# Nanobody edits against an LprI N-terminal domain-containing protein

The target is a lysozyme inhibitor LprI N-terminal domain-containing protein from Bacteria candidate phyla, possibly a single domain of it.

Target sequence: MGWWALPLVLVGFWGITQLDLDCAHKSRSRAQLDRILLAEIETAEDFAQAALGEALGGCLKGADPERCRTETRQRFGTAWTKQKAQIEEKYRRILEEFEVRCRASLT

Starting nanobody, numbered sequentially along the chain: QVQLQESGGGLVQAGDSLRLSCTTSGSSFSRYDFGWFRQAPGEEREFGASINSFGVTNYADSVKGRFTISRDNAKNTVYLQMNSLKAEDTAVYYCAATRMSSLDSESSYQYWGQGTQVTVSS

Predicted structure:
Amino acid sequence: MGWWALPLVLVGFWGITQLDLDCAHKSRSRAQLDRILLAEIETAEDFAQAALGEALGGCLKGADPERCRTETRQRFGTAWTKQKAQIEEKYRRILEEFEVRCRASLT
Amino acid sequence: QVQLQESGGGLVQAGDSLRLSCTTSGSSFSRYDFGWFRQAPGEEREFGASINSFGVTNYADSVKGRFTISRDNAKNTVYLQMNSLKAEDTAVYYCAATRMSSLDSESSYQYWGQGTQVTVSS
């Protein structure tokens, strides 16, 4: 959990502080959010792939290296699926809050 | 930004095997998740199989146990190995790619191939 959480915290904080969401320019604001989402996914993916690489290296010393590799890829891939979905949900909520705020400003 | 080209379709008999390939061009193959979808005449396009960037796979119930999706990052190619083919498997098969989740949903995929015809005769 530590390796997975650390990259998310750093990228998420950095991305939030760099957002300049502007109701007058919704298209540009959405494009900025999309770029930040993809950057966070790519950063988290790089850490996850490095952690997988270390774990796969450990399989070389085992009794059944090929089964070890298969099981290890499955475990890390399942964790990555969950982590990626969490990142996407965070950004979906930010976009929803932005759109609600923009509608409210018309009232 | 990613272009997909399917190959390997054709006419086979029920019980036969066939392997489809989906070759990509463009950048960052290893970061994409891929899916195979199929569409029979007069039917909606349906999910068949998916593989994420870590190699985790998912299958529709109708093909589970008979179809195997795999990827070779060194060759920028995704495969669909189809065994024990049935007449019901007759369809145009499409390869698709995405950076997003929900790999069993057609709407999650941004890039699509042209499709390859698979025809299974009885």

All structures and binding outcomes here are computed, and none comes from an assay.

## Asp33→Met + Val56→Thr

In the starting nanobody, our first parent, Asp33 of CDR1 forms a salt bridge with the target's Lys84, while Val56 of CDR2 rests against its Gln74 and Gly77. Predicted affinity for this mutant falls sharply, and the parent stays. No reliable binding geometry emerges. Losing the charge pair is a plausible cause, but the polar threonine could also contribute.

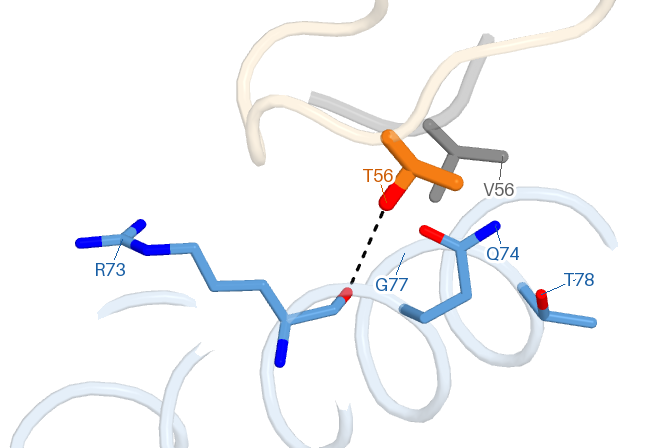
Val56→Thr beside target Arg73, Gln74, Gly77 and Thr78, with the old side chain gray, the new one orange and target residues blue. Here and below, any dashes link polar atoms that lie close in one sampled model; the discussion ignores those that don't recur across predictions.

## Arg99→Tyr

The binder's Arg99, in CDR3, touches target Leu38, forms salt bridges with Glu42 and Glu45, and hydrogen-bonds through its backbone to Lys84. Putting tyrosine here hurts predicted binding, so the edit is dropped. Tyr99 keeps the Leu38 contact and the backbone bond but loses the salt bridges, which suggests that the charge matters.

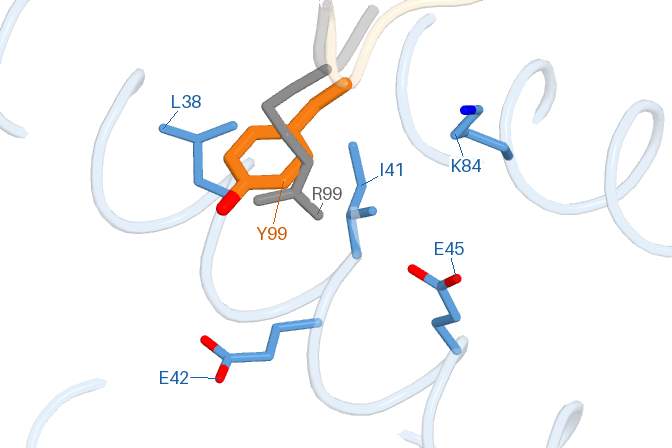
Arg99→Tyr with target Leu38, Ile41, Glu42, Glu45 and Lys84.

## Asn52→Ile

Asn52, in the binder's CDR2, hydrogen-bonds to target Thr81. Upon the change to isoleucine, the modelled complex forms less readily, and we keep the parent. Ile52 leans on Gly77 instead, and the binder's Arg99 loses its bridge to Glu45. A small nonpolar contact apparently cannot replace the hydrogen bond.

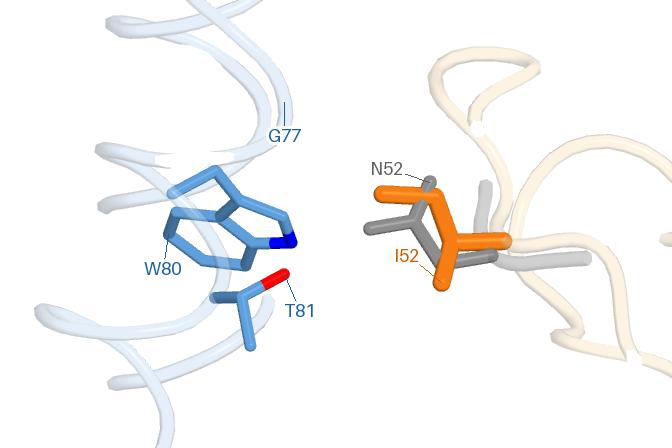
Asn52→Ile with target Gly77, Trp80 and Thr81.

## Ser101→Pro

Ser101, in CDR3, hydrogen-bonds to target Glu88 through both backbone and side chain. If the binder acquires proline here, the complex is expected to be less stable, so serine stays. Pro101 lies against Lys84, Ala85 and Glu88, but has neither an amide hydrogen nor a hydroxyl to donate. The lost bonds probably outweigh the added packing.

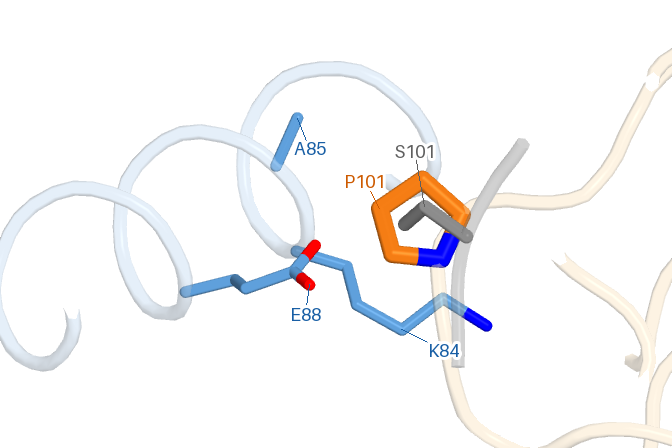
Ser101→Pro with target Lys84, Ala85 and Glu88.

## Arg99→Ser

This edit shortens the binder side chain that reaches target Leu38, Glu42 and Glu45. Predicted affinity goes down, and the parent is retained. Ser99 keeps only the backbone bond to Lys84, and the binder's Arg31 also loses its salt bridge with Glu45. As with tyrosine, the likely cost is leaving the acidic patch short of partners.

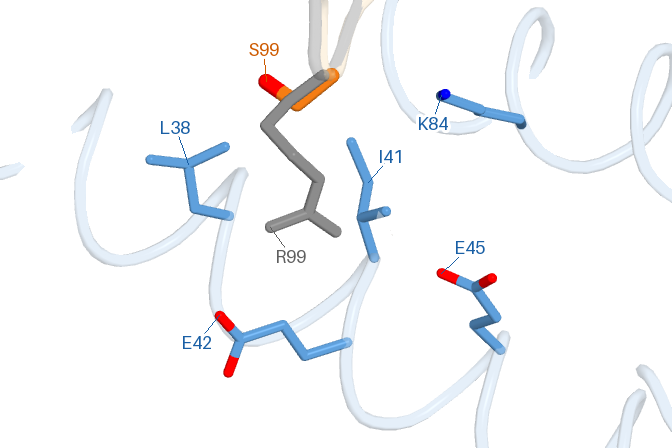
Arg99→Ser with target Leu38, Ile41, Glu42, Glu45 and Lys84.

## Phe54→Trp + Arg99→Lys

Take two edits together. Phe54 of CDR2 nestles among target Ala48, Gln49, Leu52, Phe76, Gly77 and Trp80, while Arg99 pairs with the glutamates. The combination weakens predicted binding and is discarded. Trp54 keeps the phenylalanine's neighbours and adds packing and a hydrogen bond with Glu45. Lys99 holds Glu42 and the backbone bond but loses Glu45 and Leu38. Either the shorter lysine or the bulkier ring could be responsible.

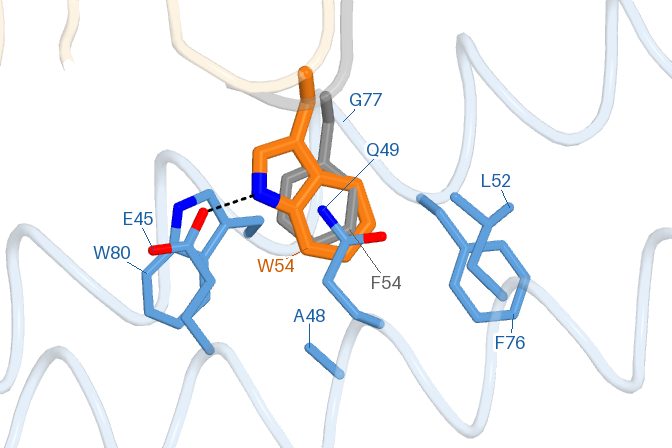
Phe54→Trp with target Glu45, Ala48, Gln49, Leu52, Phe76, Gly77 and Trp80.

## Asn52→Asp + Ser53→Phe

These CDR2 neighbours both make hydrogen bonds, Asn52 to target Thr81 and Ser53 to target Glu45. With both replaced, the complex is predicted to form far less readily, and the parent stands. The mutant cannot be placed on the target with confidence. Aspartate lacks the amide donor, and phenylalanine swaps a hydroxyl for a large ring, so either might disrupt the loop's fit.

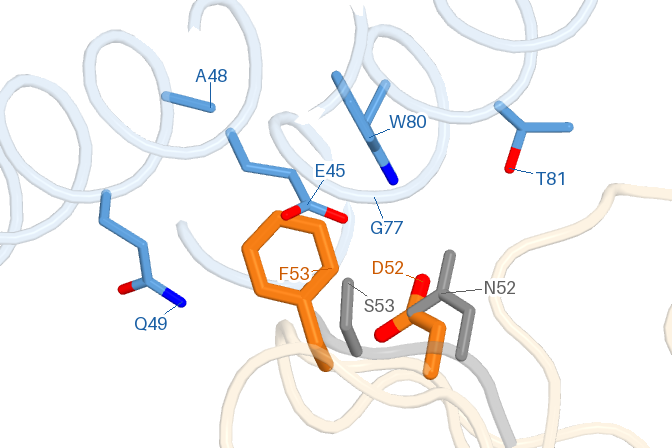
Asn52→Asp + Ser53→Phe with target Glu45, Ala48, Gln49, Gly77, Trp80 and Thr81.

## Ser28→Thr + Ser102→Gly

Neither Ser28 in CDR1 nor Ser102 in CDR3 touches the target consistently. Given these edits, the complex is expected to be more stable, and this mutant becomes the parent. The new residues make no lasting contact either, and the binder's Arg99 actually loses its bridge to Glu45. The contacts do not explain the gain, though a change in loop flexibility is conceivable.

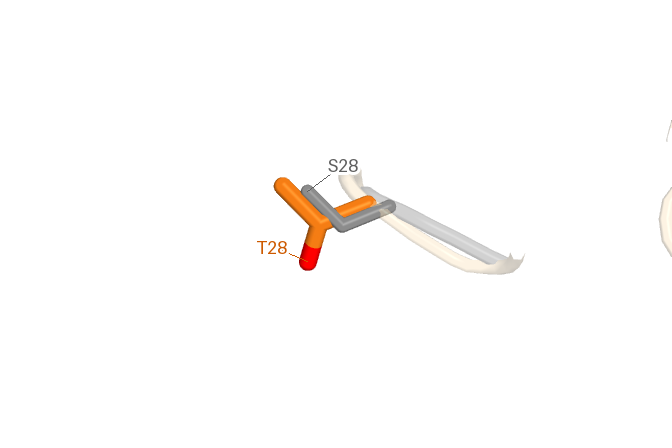
Ser28→Thr, with no target residue close enough to be drawn.

## Arg99→Met

In the current parent, Arg99 touches target Leu38, pairs with Glu42 and bonds through its backbone to Lys84. Predicted affinity drops with methionine, so arginine remains. Met99 preserves everything but the salt bridge. Because methionine is similarly long and flexible, this is good evidence that the charged tip is what counts.

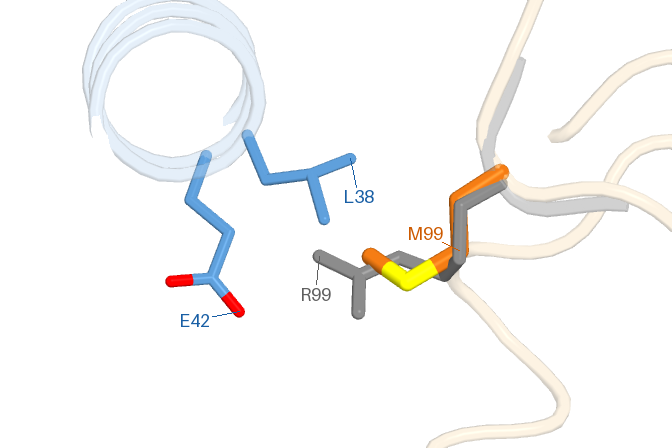
Arg99→Met with target Leu38 and Glu42.

## Asp33→Thr

Now consider the binder's Asp33 by itself, the salt-bridge partner of target Lys84. Threonine here is unfavorable for predicted binding and is not kept. Thr33 only grazes the lysine. A neutral hydroxyl seems a poor substitute for a carboxylate facing a positive charge.

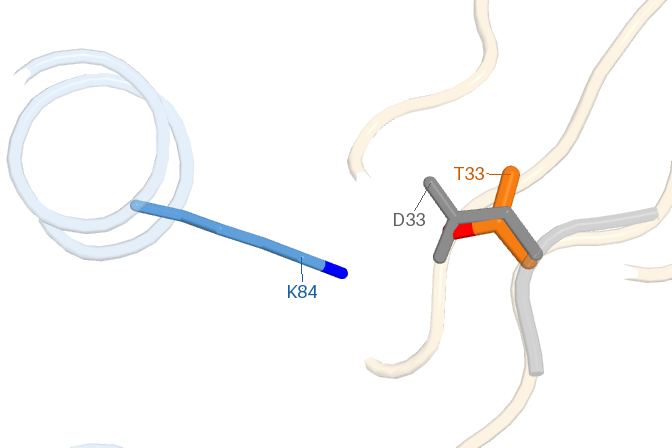
Asp33→Thr with target Lys84.

## Arg31→Tyr + Met100→Trp

Arg31 of CDR1 lies against target Glu42 and forms salt bridges with Glu45 and Asp46. Met100 of CDR3 touches Leu37 and Glu88, with a backbone bond to Lys84. Upon both edits, the modelled complex forms much less readily, and the parent is unchanged.

Tyr31 contacts the same acidic residues and hydrogen-bonds to Asp46, but cannot form salt bridges. Trp100 sits against Asp34, Leu37 and Leu38, giving up Glu88 and the backbone bond, while the binder's Phe54 gains contact with Glu45. Both edits trade polar interactions for packing, and both may be costly.

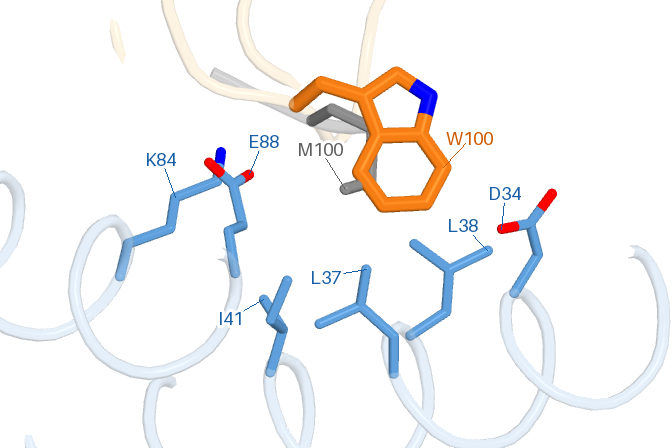
Met100→Trp with target Asp34, Leu37, Leu38, Ile41, Lys84 and Glu88.

## Arg31→Tyr + Phe54→Met

Here the edits fall on Arg31, partner of target Glu45 and Asp46, and Phe54, in the pocket around target Leu52, Phe76 and Trp80. With this pair, the complex is expected to be much less stable, so we stay with the parent. Tyr31 hydrogen-bonds to Glu42 and Asp46, and Met54 reaches everything the ring did. Suspicion falls on the missing Arg31 charge, shared with the previous mutant, although methionine may also fill the pocket less well.

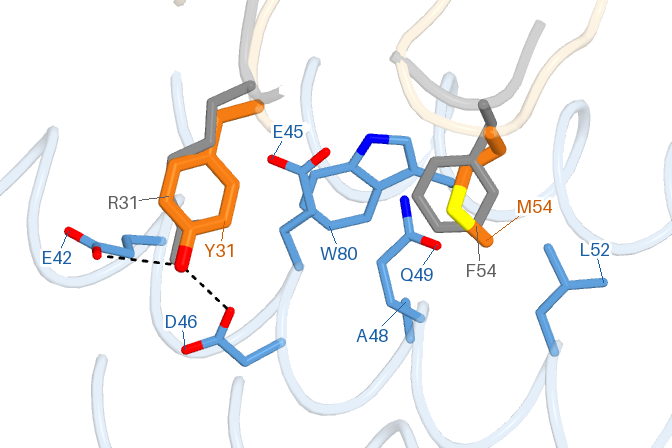
Arg31→Tyr + Phe54→Met with target Glu42, Glu45, Asp46, Ala48, Gln49, Leu52 and Trp80.

## Phe54→Thr + Arg99→Phe

The binder's Phe54 occupies the target's largely hydrophobic pocket, and its Arg99 pairs with target Glu42. Predicted affinity for the double mutant plummets, and neither edit is carried forward. There is no dependable model of the complex to inspect. Threonine is probably too small and polar for the pocket, and phenylalanine removes a charge that the single edits at 99 already suggest is useful.

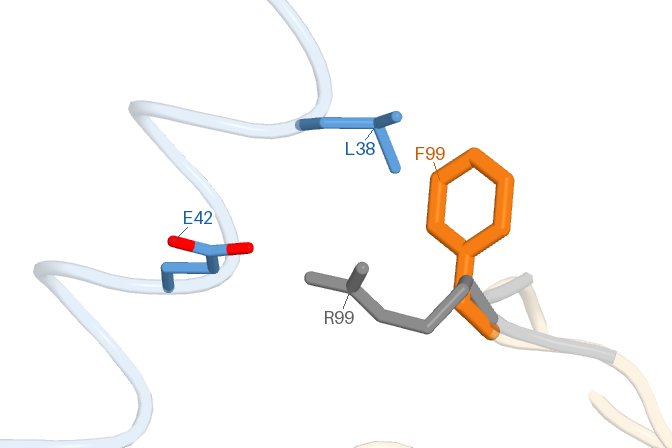
Arg99→Phe, laid onto the parent's pose, with target Leu38 and Glu42.

## Met100→Leu + Gln110→Asp

Both of these positions lie in CDR3. Met100 touches target Leu37 and Glu88 and bonds through its backbone to Lys84, whereas Gln110 has no persistent target contact. The pair helps predicted binding, giving us a new parent. Leu100 keeps Leu37 and the backbone bond, though not Glu88, and Asp110 makes no regular contact. Leucine may offer similar packing with less flexibility to lose, but the contacts show no clear gain and neither edit can take the credit alone.

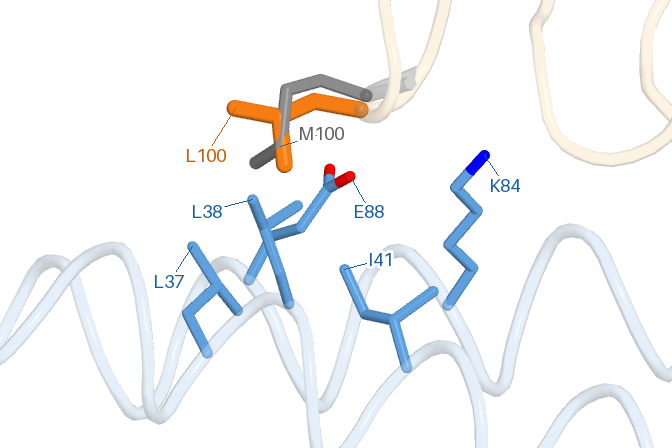
Met100→Leu with target Leu37, Leu38, Ile41, Lys84 and Glu88.

## Phe54→Tyr

This edit adds just a hydroxyl to the binder ring seated among target Ala48, Gln49, Leu52, Phe76, Gly77 and Trp80. With it, the complex is predicted to form far less readily, and phenylalanine stays.

Tyr54 loses Ala48 and Gln49. Elsewhere on the binder, Arg31 shifts its packing and Arg99 its salt bridge from Glu42 to Glu45, while Leu100 picks up Leu38. My reading is that the pocket cannot comfortably take a hydroxyl at the ring's tip, so the whole binder shifts. Bulk alone is a weaker explanation, since tryptophan kept the pocket contacts.

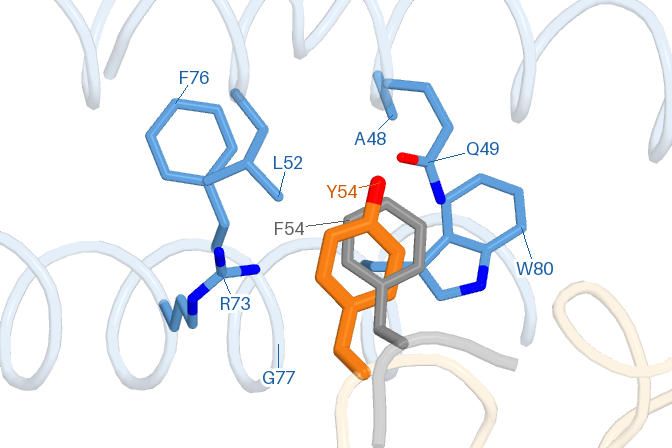
Phe54→Tyr with target Ala48, Gln49, Leu52, Arg73, Phe76, Gly77 and Trp80.

## Asn52→Tyr + Phe54→Tyr

In the parent's CDR2, Asn52 bonds to target Thr81 and Phe54 fills the neighbouring pocket. Should both become tyrosine, the complex is expected to be far less stable, so the parent is kept. No convincing bound arrangement is found. Tyr54 is already very costly alone, and a large ring at 52 may add crowding.

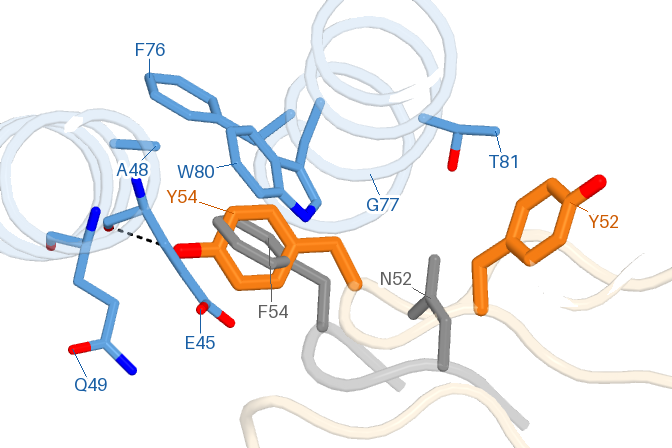
Asn52→Tyr + Phe54→Tyr with target Glu45, Ala48, Gln49, Phe76, Gly77, Trp80 and Thr81.

## Phe54→Leu + Arg99→Lys

These edits preserve the hydrophobicity of Phe54, in the target's pocket, and the charge of Arg99, opposite target Glu42. Predicted affinity goes down steeply, and the mutant is set aside. Leu54 reaches only Gln49, Leu52 and Trp80. Lys99 keeps Leu38 and the backbone bond but makes no salt bridge, and the binder's Ser53 gains a backbone bond to Gln49. Shape and reach seem to matter beyond chemical class, though the two effects cannot be separated.

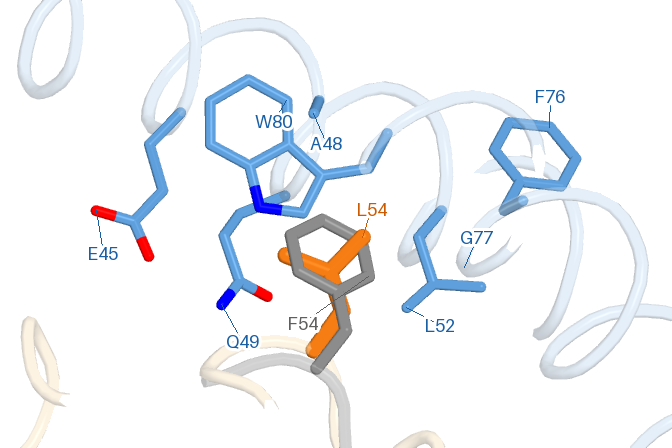
Phe54→Leu with target Glu45, Ala48, Gln49, Leu52, Phe76, Gly77 and Trp80.

## Ser53→Thr

Consider Ser53, the CDR2 residue that hydrogen-bonds to target Glu45. Threonine here improves predicted binding, and the edit is kept. Thr53 retains the hydrogen bond and now also presses against Glu45. The extra methyl group probably adds packing without disturbing the hydroxyl.

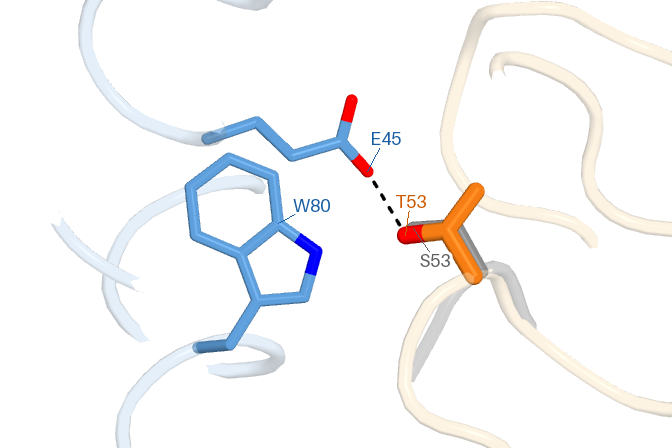
Ser53→Thr with target Glu45 and Trp80.

## The resulting design and the target's preferences

The best design carries Ser28→Thr + Ser53→Thr + Met100→Leu + Ser102→Gly + Gln110→Asp. It is predicted to bind far better than the starting nanobody, with a confidently modelled interface.

Final sequence: QVQLQESGGGLVQAGDSLRLSCTTSGSTFSRYDFGWFRQAPGEEREFGASINTFGVTNYADSVKGRFTISRDNAKNTVYLQMNSLKAEDTAVYYCAATRLSGLDSESSYDYWGQGTQVTVSS

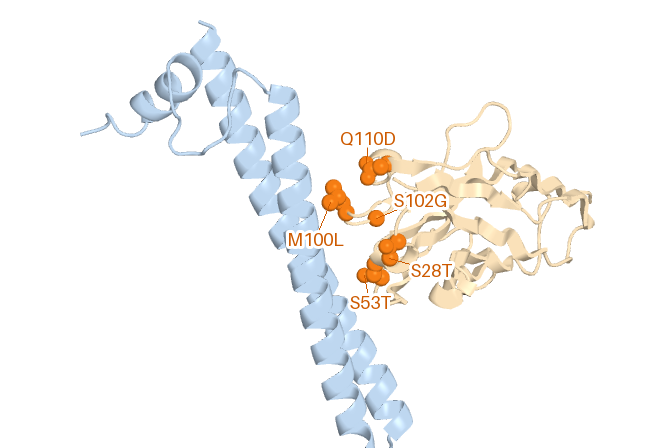
The final complex, with the target pale blue, the binder pale orange and the side chains that differ from the start as orange spheres.

The predictions favor a binder that fills a hydrophobic pocket on this helical surface and matches the charges beside it. Phenylalanine at binder position 54 suits the pocket around target Leu52, Phe76 and Trp80, with Val56 resting on Gly77. Arginines at 31 and 99 meet the target's Glu42, Glu45 and Asp46, and aspartate at 33 meets Lys84. The evidence is firmer for 99 and 33, because 31 is never changed alone.

Around these, the models prefer small hydrogen-bonding side chains on the binder: Asn52 for Thr81, Thr53 for Glu45 and Ser101 for Glu88. Leucine at 100 fits against Leu37 and Glu88 while its backbone holds Lys84. Thr28, Gly102 and Asp110 accompany predicted gains without steady target contacts, and their individual roles remain unknown.

The predictions argue against neutralizing the salt bridges, adding a hydroxyl to the ring at 54, or trading hydrogen bonds for nonpolar bulk. They favor modest edits that keep the existing partners and, as at 53, add a little packing.